A glutamate on a helix of the Pontibacter flagellar protein FlgN was the most distinctive residue of the site, hydrogen bonding to the backbone of the starting nanobody's CDR2 loop. All structures and binding effects described here were predicted by a model, and none is an experimental observation.

Target sequence: MENLVEYLDESLVPLEEKTKTYLDVEHNIRLLEVELLSLQSIRPDFSPDSQDAEQSASAGNLSRKLNDKEKRLAELVEYYKALRQEVINMLPETNRLFELNLGYGPSMVGYFTIDPETHQPLPEPVLRIVH

Starting nanobody: EVQLVESGGGLVQAGGSLRLSCAASGSSSVRLLMRWYRQAPGKQRELVASIWVLYFPVYVDSVKGRFTISRDNAENTLYLQMNSLKPEDTAVYYCWDKHYGYPPQYYWGQGTQVTVSS

With each chain numbered sequentially, that glutamate was E33. Around it, binder residues W52, V53, L54, Y55 and F56 covered a largely nonpolar surface that included target I29, V34, L36, L37, L73, V77 and Y80. Binder V30 and L32 in CDR1 and Y100 in CDR3 lay along the target helix from E70 to E78, while binder K98 and E75 formed salt bridges with target E70 and K81, respectively. Each design was compared with its parent, the best design up to that point.

The first design substituted V to T at position 30 and P to A at position 104, and it ranked higher. Threonine, similar in shape to valine, kept the packing against target A74 and V77 and added a hydrogen bond to E78. Position 104 in CDR3 had no steady contact before or after, so the new bond was the likelier cause, though it was not tested alone. Both substitutions were carried forward.

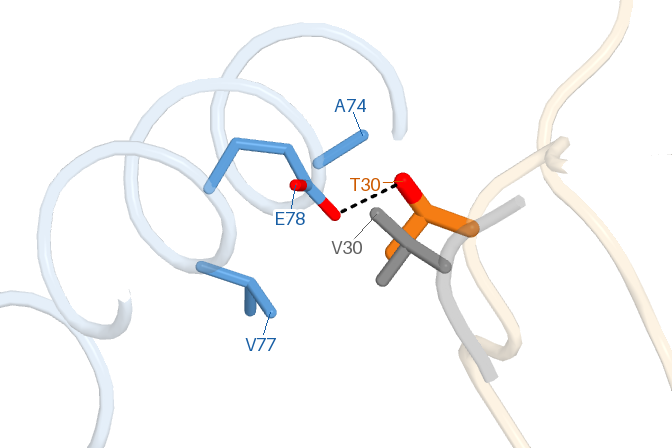
V to T at position 30 beside target A74, V77 and E78, with the old side chain gray, the new one orange and target residues blue. Here and below, any dashes link polar atoms that lie close in one sampled model; the text follows the consensus of the predictions, so the two can differ.

With Y to F at position 55 and K to R at position 98, predicted binding was weaker. In the parent, Y55 lay against target V34 and L37, and K98 paired with E70. Both changes were conservative, but the model could not place the binder reliably, leaving the loss unexplained.

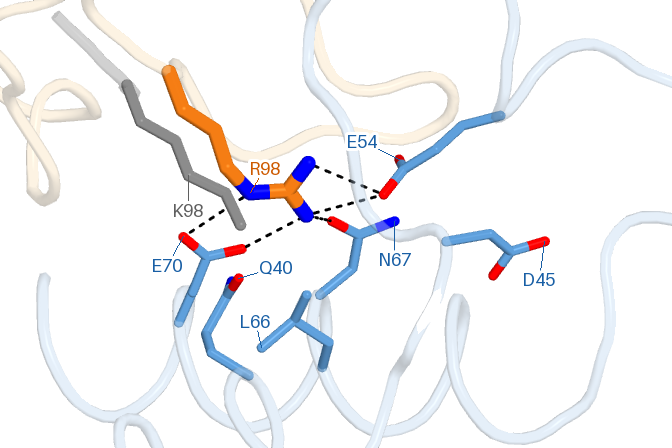
K to R at position 98, with target residues including D45, N67 and E70.

Substituting Y to Q at position 55 and G to T at position 101 lowered the ranking. No dependable pose emerged. Glutamine may have covered target V34 and L37 less well than an aromatic ring, or threonine may have constrained CDR3 where glycine had only grazed target N67.

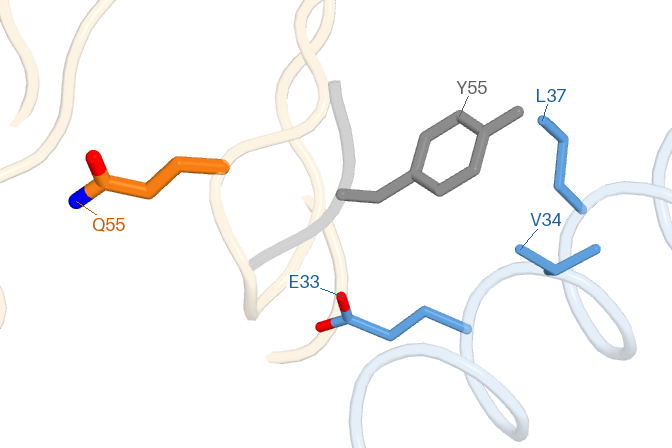
Y to Q at position 55, laid onto the parent's pose beside target E33, V34 and L37.

The next design combined L to W at position 32, W to Y at position 52 and Y to K at position 106, and predicted affinity fell sharply. The parent's L32 and W52 both rested on target L73, with W52 also reaching E33, L36 and Q40, whereas Y106 in CDR3 only brushed Q51. Resizing both packing residues plausibly spoiled their fit, although the new geometry was uncertain.

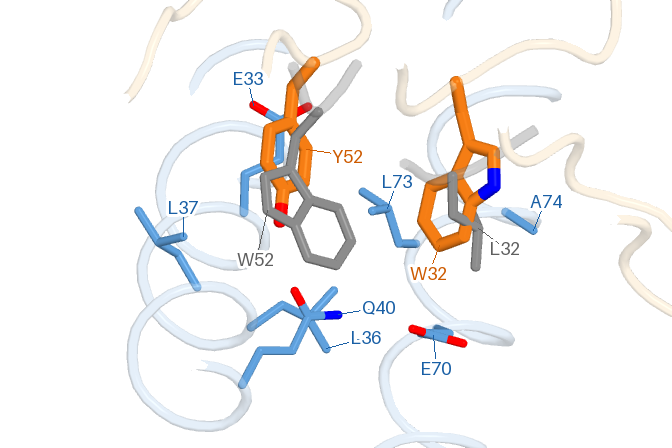
W to Y at position 52 and L to W at position 32, near target L36, Q40, E70 and L73.

Changing V to S at position 53 and Y to F at position 55 left the ranking about the same. Serine hydrogen bonded to target E33 but gave up valine's contact with V77. The pose shifted, and the ring at position 55 moved from target V34 and L37 to E26, I29, R30 and E33, while binder L54 lost its contact with E26. Gains and losses appeared to cancel, and the parent was retained.

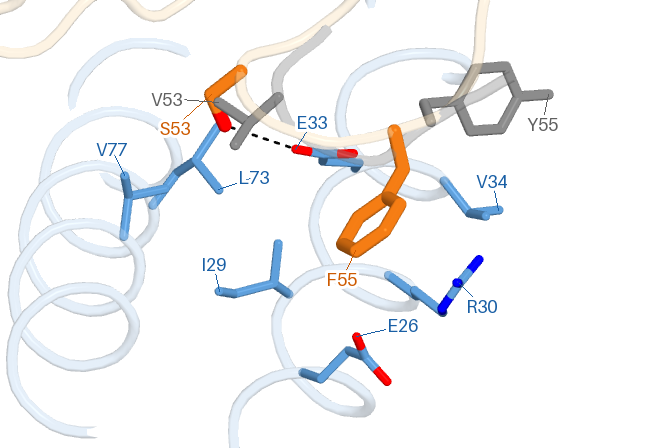
Y to F at position 55 and V to S at position 53, with target E26, I29, R30, E33 and V77.

A design with W to I at position 52 and K to R at position 98 ranked far lower. Its binding mode was unresolved. Isoleucine may have been unable to fill the space tryptophan occupied between target E33, L36, Q40 and L73, and arginine may have altered the salt bridge to E70.

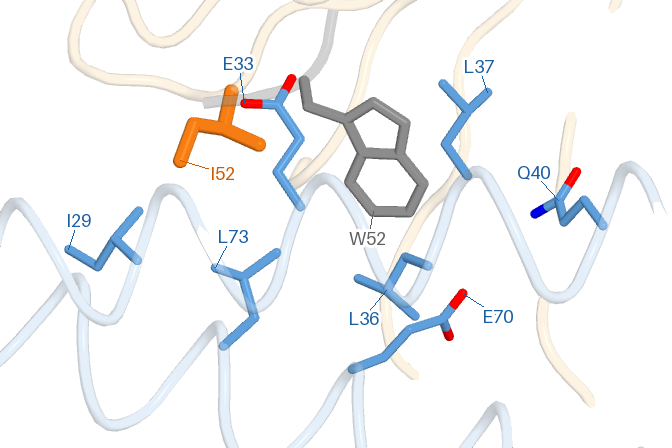
W to I at position 52 among target E33, L36, L37, Q40 and L73.

Together, V to R at position 53 and Y to H at position 106 were predicted to destabilize the complex severely. Valine had sat against target V77 with its backbone bonded to E33. A long, charged side chain may have been hard to accommodate there despite the nearby glutamates, but there was no trustworthy structure to confirm this.

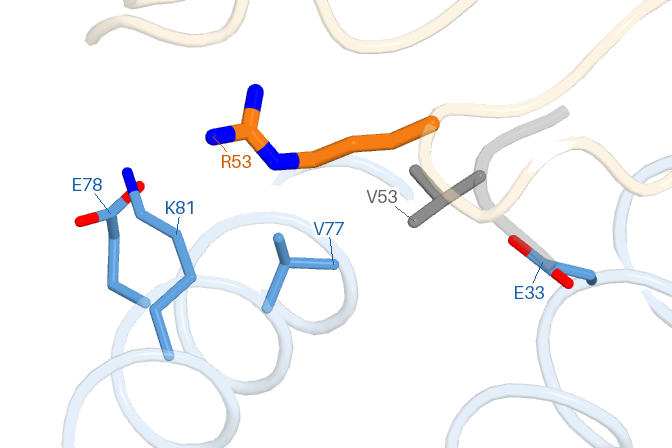
V to R at position 53 beside target E33, V77, E78 and K81.

When L to F at position 32 was paired with Y to H at position 100, predicted binding was much weaker. Both original residues had packed against target E70 and A74. The variant could not be positioned with confidence, so crowding by the rigid phenylalanine and poorer coverage by the smaller histidine remained conjectures.

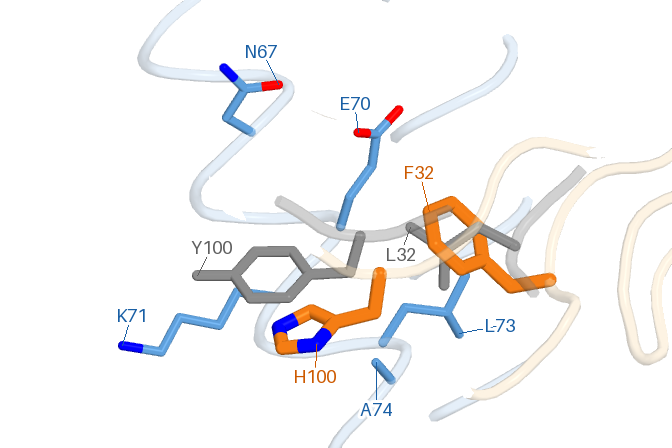
Y to H at position 100 and L to F at position 32, along target E70, K71, L73 and A74.

In CDR1, T to Y at position 30 and L to Y at position 33 gave a design that ranked lower. Binder Y33 gained hydrogen bonds to target Q40 and E70, where leucine had made little contact. Y30, however, lost threonine's bond to E78 and its packing on V77, and scarcely reached A74. That loss seemed to outweigh the new polar contacts.

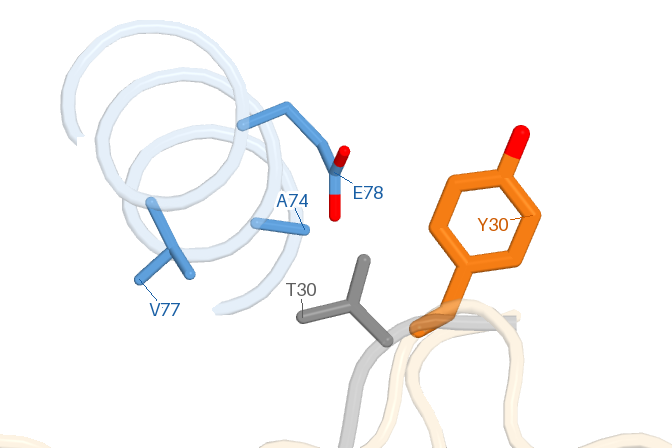
T to Y at position 30, with target A74, V77 and E78.

After substitution of V to Y at position 53 and Y to W at position 100, predicted affinity was essentially unchanged. Y53 kept the backbone bond to target E33 and extended to Y80, while W100 covered E70, K71 and A74 just as tyrosine had. Losses elsewhere, including binder T30's contact with A74, may have offset the added packing. Neither substitution was kept.

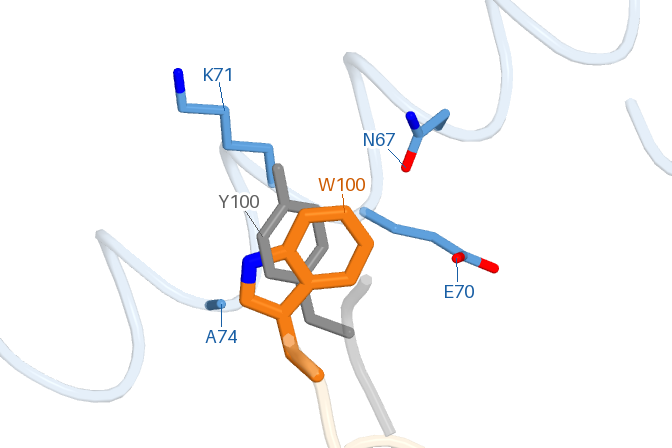
Y to W at position 100 beside target N67, E70, K71 and A74.

Combining L to I at position 32 with V to Y at position 53 produced a design that ranked about level with the parent. Isoleucine held on to target L73 and A74 but lost E70, and tyrosine reached beyond V77 to Y80 and K81. Binder E75 also came close to target E124, a possible source of repulsion. The parent again stayed in place.

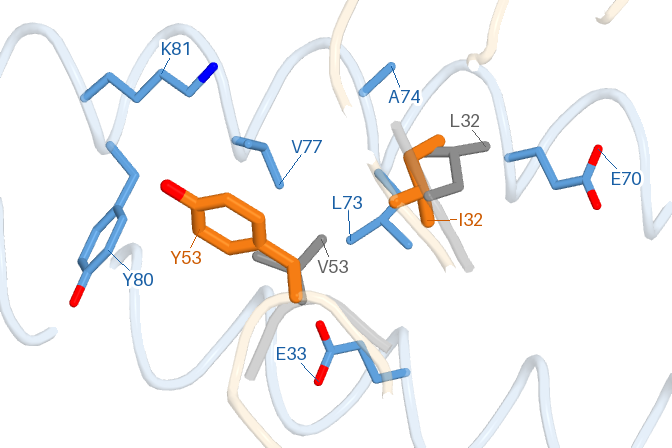
V to Y at position 53 and L to I at position 32, with target L73, A74, V77, Y80 and K81.

With L to K at position 32 and L to F at position 54, predicted affinity fell steeply. No reliable arrangement was found. Lysine would have brought a charge to the nonpolar target residues L73 and A74, and phenylalanine might not have fitted where leucine nestled among E26, I29, R30 and Y80.

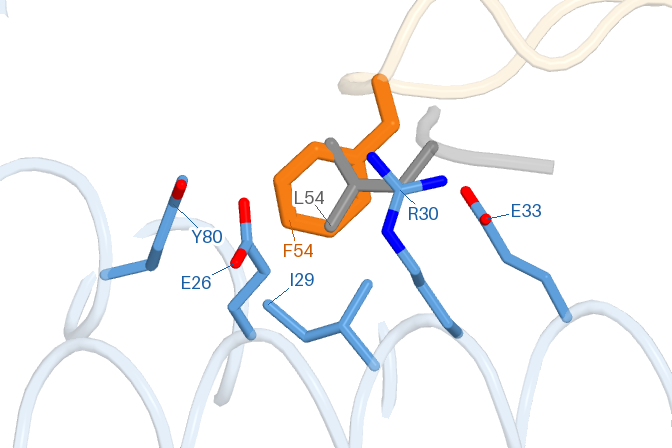
L to F at position 54 among target E26, I29, R30, E33 and Y80.

The substitutions F to L at position 56 and Y to W at position 102 were predicted to stabilize the complex. Neither residue at position 56 made a steady contact. In CDR3, the larger ring of W102 kept target N67 and also reached S63, and binder Y100 gained a hydrogen bond to N67. This suggested a CDR3 contribution, although the two changes were not separated. The design became the parent.

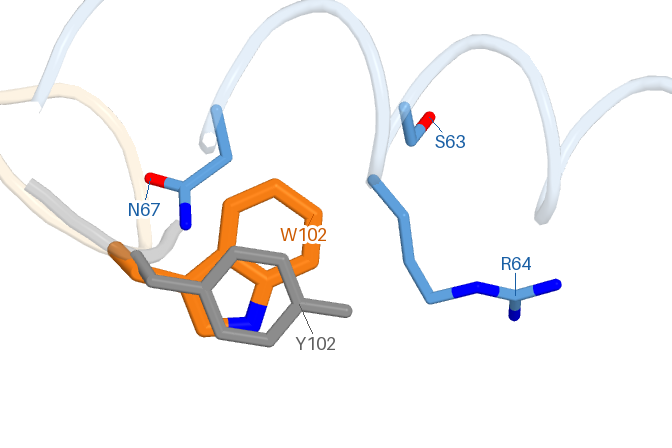
Y to W at position 102 beside target S63, R64 and N67.

On this parent, W to I at position 52 and Y to F at position 55 made predicted binding far weaker. Isoleucine touched only target E33, giving up L36 and Q40. F55 moved from V34 and L37 toward E26 and R30, and its backbone no longer bonded to E33. CDR2 thus appeared to lose both packing and part of its polar anchor.

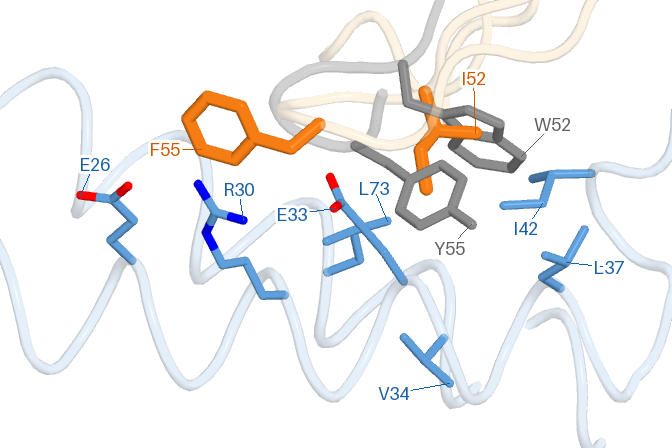
W to I at position 52 and Y to F at position 55, with target E26, R30, E33, V34 and L37.

A design carrying W to I at position 52, V to G at position 53 and Y to F at position 55 ranked higher than the parent. Only the glycine distinguished it from the preceding design, so that substitution accounted for the reversal in this setting, even though G53 itself hardly touched the target. I52 now packed against target E33, L36 and L37, and F55 spread across E26, I29, R30, E33 and Y80. Binder L54 left E26 and I29 and took over valine's contact with V77, and the backbones of L54, F55 and L56 all bonded to E33. Glycine's small size and conformational freedom probably let the loop settle differently. All three substitutions were kept.

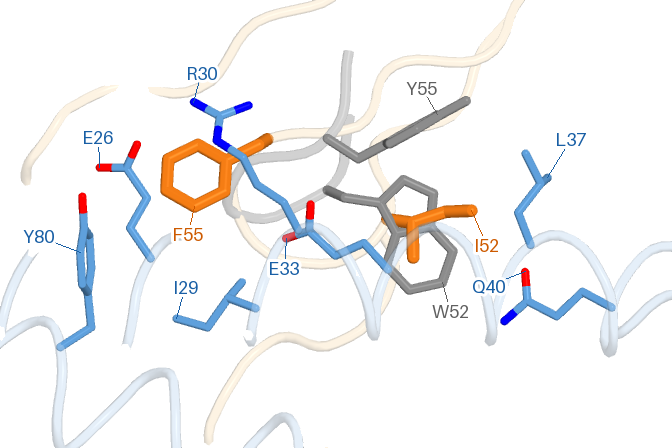
Y to F at position 55 and W to I at position 52, with target E26, I29, R30, E33, L37 and Y80.

This design was the best overall and ranked far higher than the starting nanobody, from which it differed by T30, I52, G53, F55, L56, W102 and A104.

Final sequence: EVQLVESGGGLVQAGGSLRLSCAASGSSSTRLLMRWYRQAPGKQRELVASIIGLFLPVYVDSVKGRFTISRDNAENTLYLQMNSLKPEDTAVYYCWDKHYGWPAQYYWGQGTQVTVSS

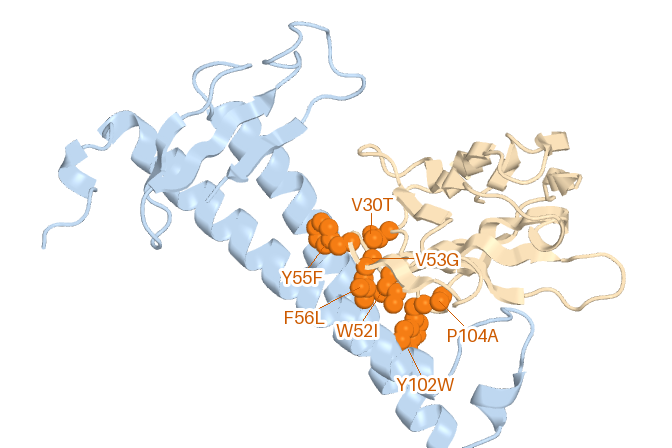
The whole final complex, with the target pale blue, the binder pale orange and side chains that differ from the start as orange spheres.

The predictions favored a binder that presented its CDR2 backbone to target E33 and surrounded it with hydrophobic side chains at positions 52, 54, 55 and 56. These positions worked as a unit, since I52 with F55 was favored with glycine at position 53 and strongly disfavored with valine. Along the target helix from N67 to K81, the preferred binder residues were a small hydrogen-bonding threonine at 30, an aliphatic leucine or isoleucine at 32, and large aromatics at 100 and 102. Salt bridges completed the modelled interface, joining binder K98 to target D45 and E70, and binder E75 to target K81.

What to avoid was less certain, because every lower-ranked design carried more than one substitution. The predictions disfavored designs with an aromatic or lysine at 32, tyrosine at 30, arginine at 53 or 98, phenylalanine at 54, glutamine at 55 or histidine at 100, as well as those that shrank W52 while leaving V53 in place.